Designing a minibinder against Altered inheritance of mitochondria protein 41

The target is Altered inheritance of mitochondria protein 41 from Sporidiobolaceae, or possibly one domain of it: MYSLRALQLALRLTGRLYSTTPPPHPLVASLRASLKQSMLARTPDRTAVIKSILADIQTAAHAASTAPSPLKTLASAITKRLDAAQTFRSSTPPRTDLAEQYEREAEVLREFVPSKGAQLSREELDKVVKELFEENEIKKAVGKDVGRIISLVKERVGERAESKDVAEAVRTMELP

The starting design is a helical minibinder of 67 residues: MSREERERRRRELAERYAEEFGPLPELQDYLVARKALGEAAARKRQGITDPAQVRAMEAYVDWEEAQ

Co-folded model of the target and the binder:
Amino acid sequence: MYSLRALQLALRLTGRLYSTTPPPHPLVASLRASLKQSMLARTPDRTAVIKSILADIQTAAHAASTAPSPLKTLASAITKRLDAAQTFRSSTPPRTDLAEQYEREAEVLREFVPSKGAQLSREELDKVVKELFEENEIKKAVGKDVGRIISLVKERVGERAESKDVAEAVRTMELP
Amino acid sequence: MSREERERRRRELAERYAEEFGPLPELQDYLVARKALGEAAARKRQGITDPAQVRAMEAYVDWEEAQ
């Protein structure tokens, strides 16, 4: 009764139980879904922008000890494109075509910036805080960790949670 | 290095680039794109496939970053 399929299932369950792979950041999940939609819709300019930000996030995730968050990477990508656009608008002669291209790309990226929408429930906020504690290898935020983690939570959730609620969730969280 | 030496060196690099690959606006477009998007994406955007052209552009970048 010990089939190869039963052994493969057991190995998958064992690997799953010991996996340290965190769930994808919500921004990454949204970008991947939008990438699929953009490819199916045959919108190559939009597809290229989404691929670009996904690559930036992946590269940042492999940086040394203080990798920037996906939301911070997104904000930087927007700023860099607007700076490039300004450079081209200010050149002699002005390169309006290139400036507009960079501005359009920045607008695509802005679609993914969290806005005031449905507020996170306390349970959803606690899940984000727990994920950040696990990613930073802490069980309780004390001292300087409190402010650091609060900033990271705000970057991940944007305006979907008020600062008061973020601070309370961070201060009260303790992992087993 | 003096301001005059830096400017002369910059002109020399730009002249070698222009002699082989064409006018300075193409190099400047690459430099702006590289700062905004990174090297790989900038190369793809500019359609640069010639390894010698890439080396010449990156030599300019390396010189500028060493200043």

The site lies on a helical face of the target, made up of K80, R81, A84, T87, F88, L98, Q101, Y102 and E105, with S91 and R95 in loop segments. All the structures here are computed, and every outcome describes how binding is predicted to change, with no measurement behind it.

In the starting design, the binder's second helix places D29 in a salt bridge with the target's R95, V32 against A84 and F88, A36 against K80, and L37 against R81. From the binder's third helix, R45 rests on the target's Y102, hydrogen bonds to it and forms a salt bridge with E105. Each mutant is made from the working design, the best one so far, and compared with it. Edits always refer to the binder.

What happens when D29E and R45K are made together? Computed binding goes down, and the working design stays as it is. Both edits preserve charge, and both salt bridges survive: E29 pairs with the target's R95, now also lying against L98, and K45 pairs with E105. Lysine, however, loses the hydrogen bond and the packing that arginine has with the target's Y102. Arginine's flat guanidinium group can lie against a ring and donate hydrogen bonds in several directions, which lysine's small amine cannot match. That is a plausible cause, though the longer side chain at position 29 may share the blame.

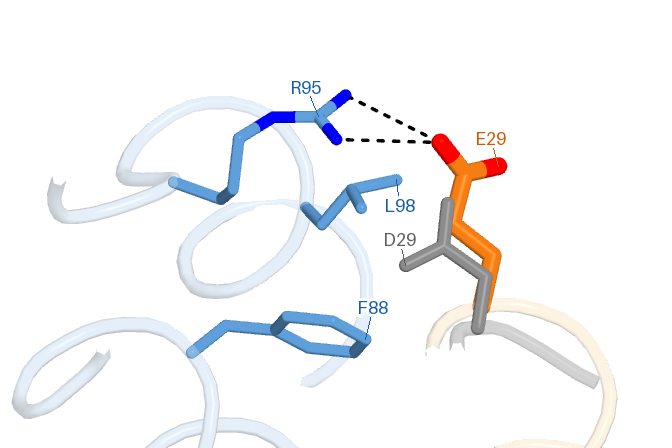
The D29E edit is shown with the target's F88, R95 and L98, with the old side chain in gray, the new one in orange and target residues in blue. Only one of the repeated predictions is pictured each time, with dashes for its possible hydrogen bonds; the discussion ignores those that don't recur across predictions.

What does E64D, in the binder's fourth helix, do? Computed binding stays about level, so the edit is not kept. Neither the glutamate nor the shorter aspartate has a lasting contact with the target. The charge is the same, and there is no interface interaction for the change in length to disturb.

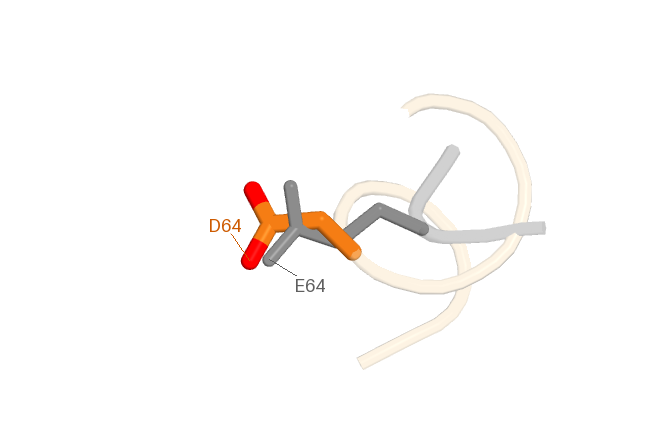
The E64D edit is shown, with no target residue near enough to draw.

How does the design respond to A33Q, in the second helix? There is little change in computed binding, and the working design keeps its alanine. A33 only grazes the target's Y102. Glutamine reaches farther, lying against F88 and Y102 and hydrogen bonding to the tyrosine, while the binder's V32 picks up contact with T87. The added contacts bring no clear gain, perhaps because confining a flexible polar side chain and stripping away its water costs about as much as they return.

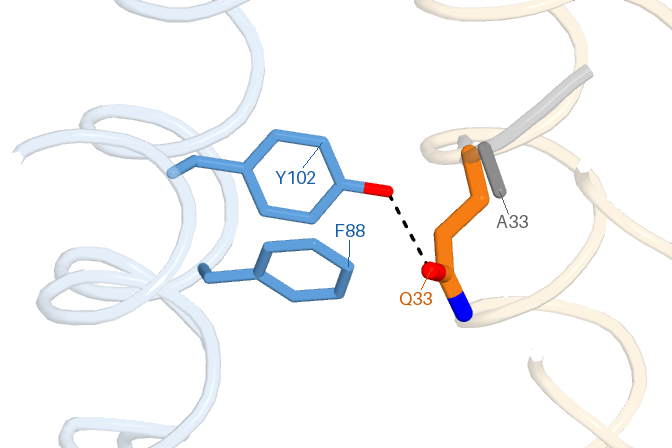
The A33Q edit is shown with the target's F88 and Y102.

What comes of pairing K35D with A36E? Computed binding drops sharply, and the mutant is set aside. In the working design, both positions in the second helix face the target's K80, with K35 brushing it and A36 packed against it. Acidic residues might seem natural partners for a lysine, yet the mutant cannot be placed on the target with any confidence, so there are no new contacts to read. Crowding where the small alanine sat is one possibility, but this pair alone cannot separate the two edits.

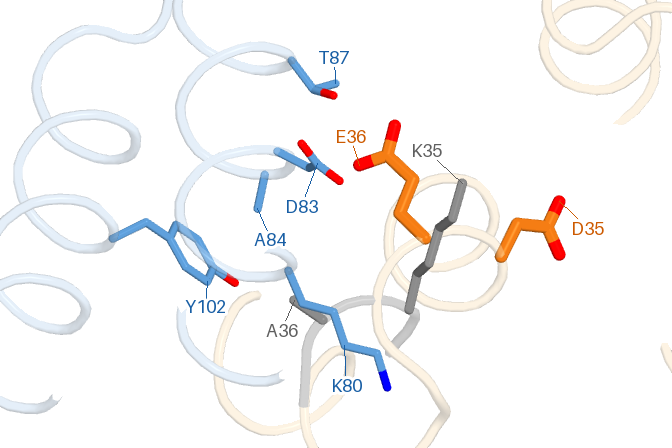
The A36E and K35D edits, laid onto the earlier design's pose, are shown with the target's K80, D83, A84, T87 and Y102.

And what about A36E by itself? Again computed binding falls a long way, with no reliable pose, and the edit is dropped. This edit is therefore sufficient for a large loss without K35D. Alanine's methyl group lets the binder's helix lie close to the target's K80. Glutamate probably needs more room than is available, and it may also bring its charge near the target's D83. An opposite charge nearby is of little use if the side chain does not fit.

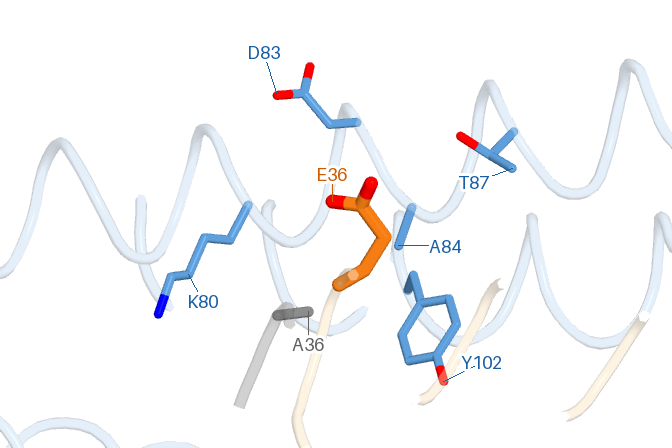
The A36E edit is shown with the target's K80, D83, A84, T87 and Y102.

How does a mutant with V32L and R45M fare? Its computed binding is much lower, and neither edit is kept. No dependable arrangement of the complex emerges. Methionine retains a long side chain at position 45, but it cannot form arginine's salt bridge with the target's E105 and is a poor replacement in the hydrogen bond to Y102. Leucine is larger than the valine that fits against A84 and F88. Either edit, or both, could be responsible.

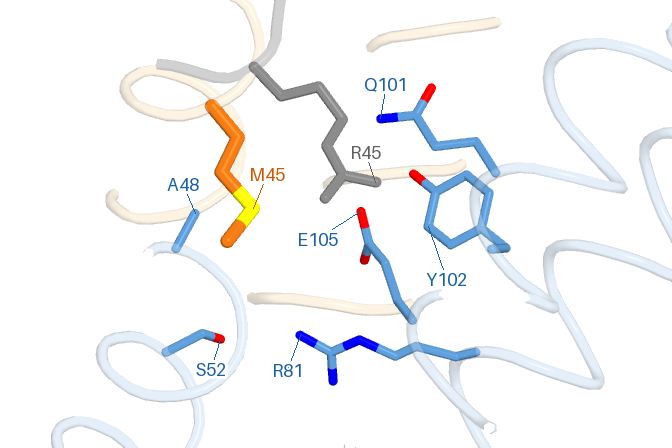
The R45M edit, laid onto the earlier design's pose, is shown with the target's A48, S52, R81, Q101, Y102 and E105.

What is the effect of E65L, in the fourth helix? Computed binding goes up, and this mutant becomes the working design. Position 65 has no persistent contact with the target before or after the edit, so the contacts do not explain the gain. Leucine favors helices and replaces a negative charge here, so it might steady the binder's own fold, but that is only an inference.

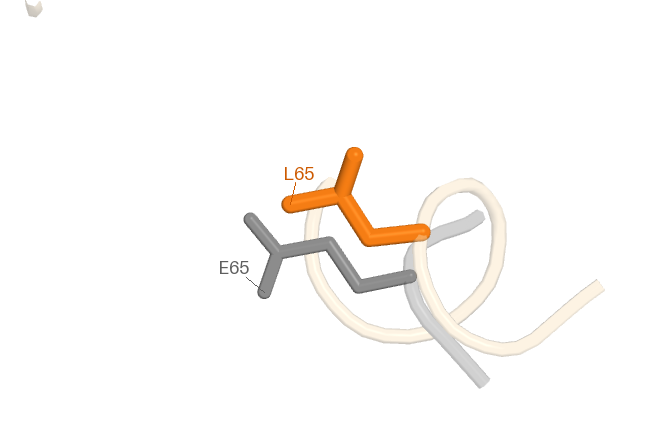
The E65L edit is shown with the old binder laid onto the new pose, and no target residue is near enough to draw.

What follows from D29Y together with A33V? Computed binding goes down steeply, leaving the working design unchanged. Tyrosine lies against the target's F88 and L98 but gives up the salt bridge to R95, and V33 makes only glancing contact with F88 and Y102. Elsewhere, the binder's E26 takes over the pairing with R95, V32 meets T87, and R45 comes close to the target's R81, another positive charge. The replacement salt bridge and the new packing apparently fail to compensate for what is lost, although the two edits cannot be weighed separately.

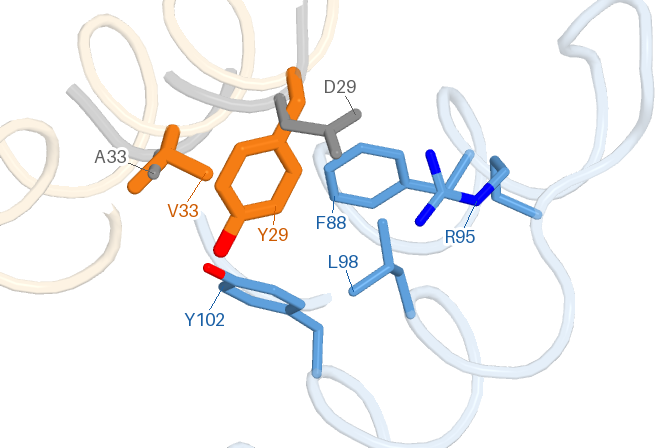
The D29Y and A33V edits are shown with the target's F88, R95, L98 and Y102.

What if A33V is combined with R45Q? The result is a large fall in computed binding, and both edits are discarded. Q45 still rests on the target's Y102 and hydrogen bonds to it and to Q101, but being neutral it has no salt bridge with E105. V33 now presses against F88 and Y102, and the second helix seems to shift: D29 gains contact with F88 and L98, V32 trades A84 for T87, and A36 leaves K80. The missing charge and the altered seating are both reasonable suspects.

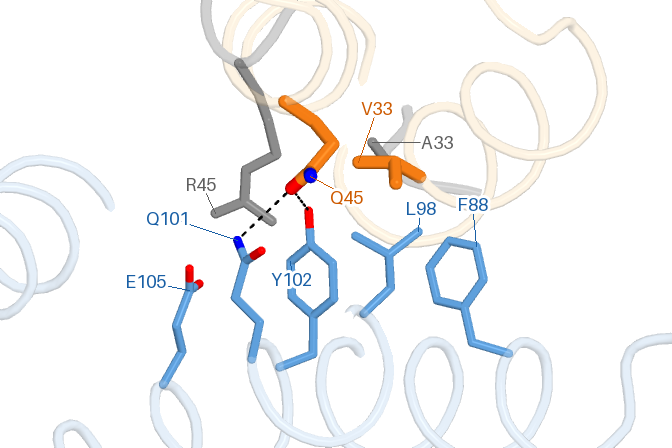
The R45Q and A33V edits are shown with the target's F88, L98, Q101, Y102 and E105.

Where does Q28H, in the second helix, leave the design? Computed binding is essentially unchanged, and glutamine stays. Both side chains just skim the target's T87, F88 and S91. This looks like a position on the rim of the interface, where one medium-sized polar residue can stand in for another.

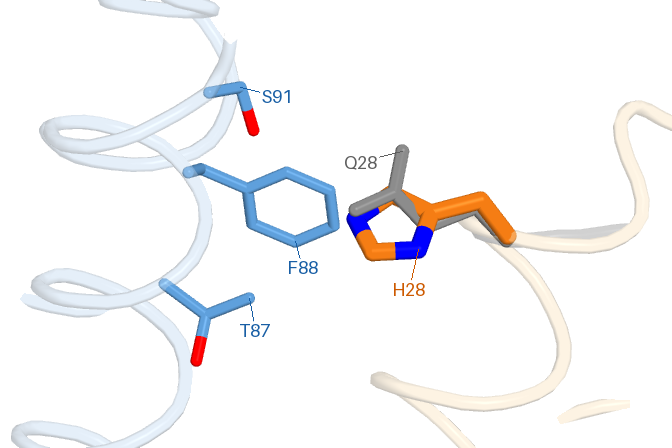
The Q28H edit is shown with the target's T87, F88 and S91.

What do V32L and L37V do as a pair? They send computed binding far down and are not carried forward. L32 lies against the target's T87 and F88, where valine lay against A84 and F88. The shorter V37 loses leucine's packing on R81 and is only lightly in touch with R81, Y102 and E105. The binder's A36 moves from K80 to Y102, and R45 approaches the like-charged R81. The edits merely exchange two hydrophobic side chains, yet the helix appears to sit differently, which suggests that shape matters here as well as hydrophobicity.

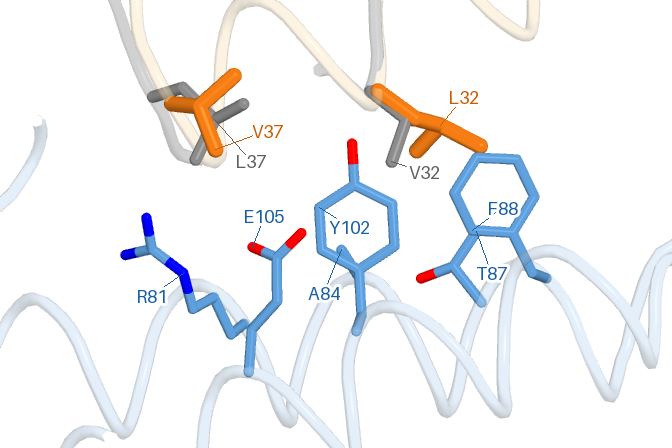
The V32L and L37V edits are shown with the target's R81, A84, T87, F88, Y102 and E105.

How do D29M and A33V work out together? A steep decline in computed binding follows, and the working design stands. The mutant has no trustworthy pose to inspect. Methionine cannot supply aspartate's salt bridge to the target's R95, and valine adds a branched side chain beside Y102. A33V has now appeared in three much weaker predictions, but always with an edit that removes a salt bridge, so its own effect is unknown.

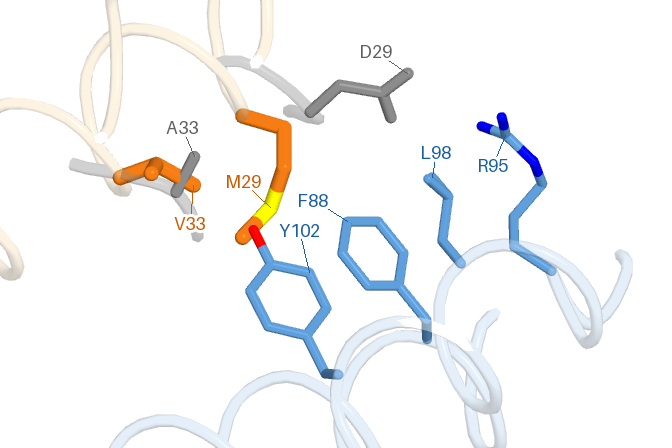
The D29M and A33V edits, laid onto the earlier design's pose, are shown with the target's F88, R95, L98 and Y102.

What does the single edit R45G do? Computed binding goes down by a wide margin, and arginine is retained. The binder no longer finds a well-defined position on the target. Glycine removes the side chain that packs and hydrogen bonds with the target's Y102 and pairs with E105, and it may also loosen the third helix. With no second edit involved, this loss belongs to position 45, and it agrees with the losses in the mutants carrying lysine, methionine or glutamine there.

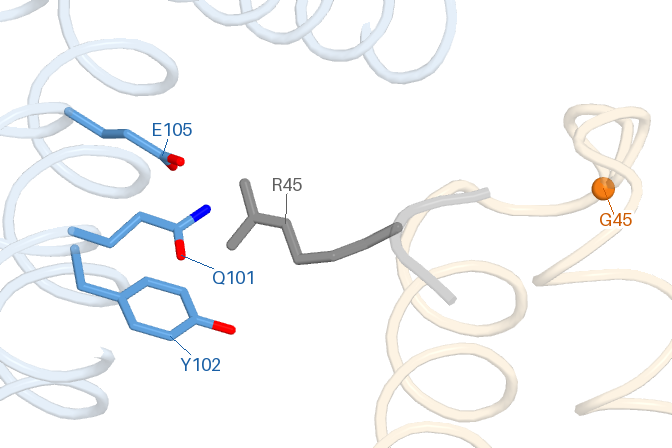
The R45G edit, laid onto the earlier design's pose, is shown with the target's Q101, Y102 and E105.

What happens with D29F alone? Computed binding is far lower, so the working design keeps D29. Phenylalanine settles against the target's F88 and L98, much as tyrosine does, and the salt bridge from this position to R95 disappears. The likely lesson is that an aromatic ring beside this hydrophobic patch cannot replace a short acid facing the arginine. Charge may not be the whole story, since the mutant with glutamate here keeps the bridge and still loses ground, although it also carries R45K.

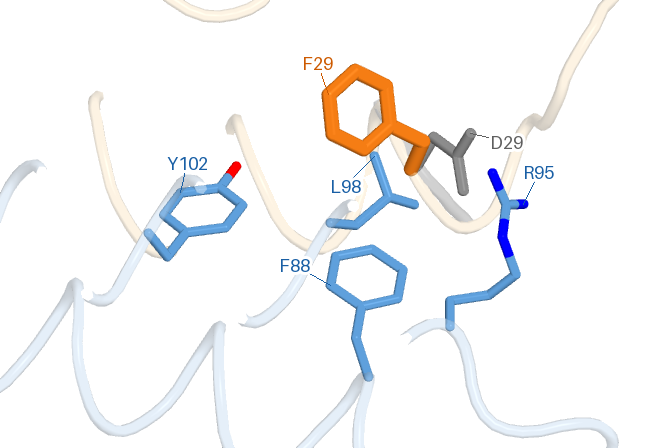
The D29F edit is shown with the target's F88, R95, L98 and Y102.

What about E39K in the third helix with M57F in the fourth? Computed binding rises, and the mutant, which also carries E65L, becomes the working design. Neither position holds a contact with the target, before or after. The only new feature at the interface is that the binder's R45 lies near the target's R81, a meeting of like charges that would hardly be expected to help. The contacts thus leave the gain unexplained. A change in the binder's overall charge or internal packing could be involved, and neither edit can be credited alone.

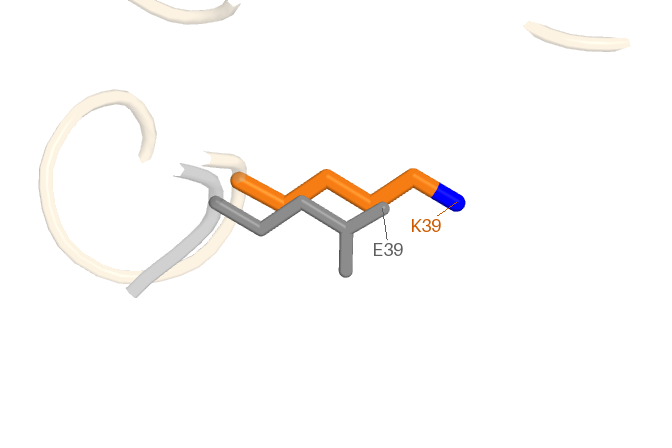
The E39K edit is shown, with no target residue near enough to draw.

How does the design take V32A with A33W? Computed binding goes down heavily, and the edits are not adopted. The complex has no convincing pose. Alanine cuts back the side chain that fills the space by the target's A84 and F88, while tryptophan puts a large, rigid ring system where A33 faced Y102. A gap at one position, crowding at the next, or both could account for the result. Glutamine is tolerated at position 33, but it is slimmer and more flexible.

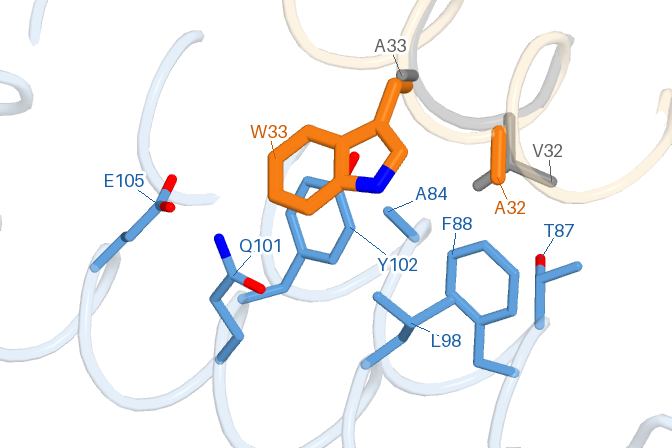
The A33W and V32A edits, laid onto the earlier design's pose, are shown with the target's A84, T87, F88, L98, Q101, Y102 and E105.

What is the outcome of Q28Y with V32E? There is a large drop in computed binding, and the working design is unchanged. The binder's placement is again too uncertain to give contacts. Glutamate brings a charge to the spot where valine meets the target's nonpolar A84 and F88, and burying a charge without a partner is usually costly. That makes V32E the likelier cause, although tyrosine's bulk near T87, F88 and S91 may contribute.

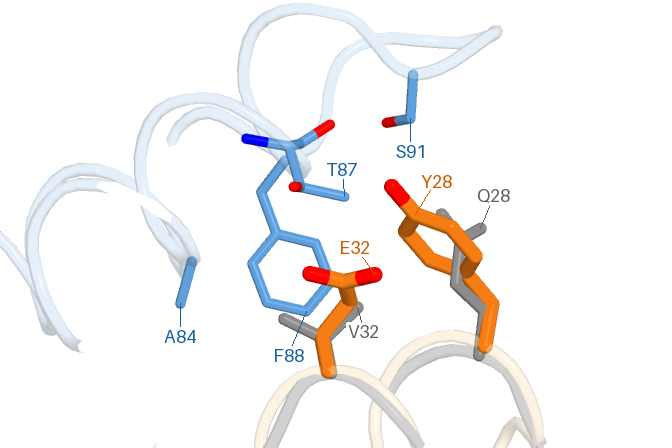
The V32E and Q28Y edits, laid onto the earlier design's pose, are shown with the target's A84, T87, F88 and S91.

The best design overall carries E39K, M57F and E65L: MSREERERRRRELAERYAEEFGPLPELQDYLVARKALGKAAARKRQGITDPAQVRAFEAYVDWELAQ

Its computed binding is far above that of the starting design, and its interface is predicted with confidence. None of the three edited residues is in steady contact with the target. The binder's D29, V32, A36 and R45 keep their original partners, while L37 no longer figures among the firm contacts.

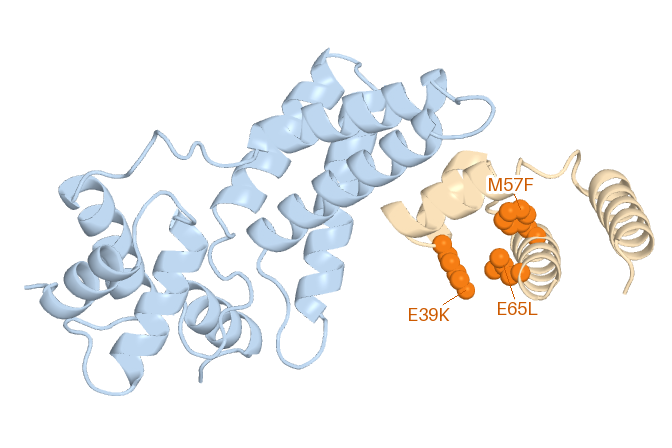
The whole final complex is shown with the target in pale blue, the binder in pale orange and the side chains that differ from the start as orange spheres.

What, then, does this target want from a binder? The predictions favor arginine at binder position 45, where one side chain serves both the target's Y102 and E105, even with R81 nearby. They favor aspartate at 29, opposite R95, and a small residue such as alanine at 36, against K80. Single edits support all three preferences. Valine at 32 appears to suit A84 and F88, and leucine remains the safer choice at 37, although both were changed only alongside other edits.

The predictions argue against trading either salt bridge for hydrophobic packing or neutral hydrogen bonds, putting glutamate at 36, or changing the size or polarity of position 32. They tolerate histidine at 28 and glutamine at 33 without rewarding them. What they favor is keeping this compact set of contacts intact and exploring positions away from the interface, where the gains in computed binding arise for reasons the contacts do not reveal.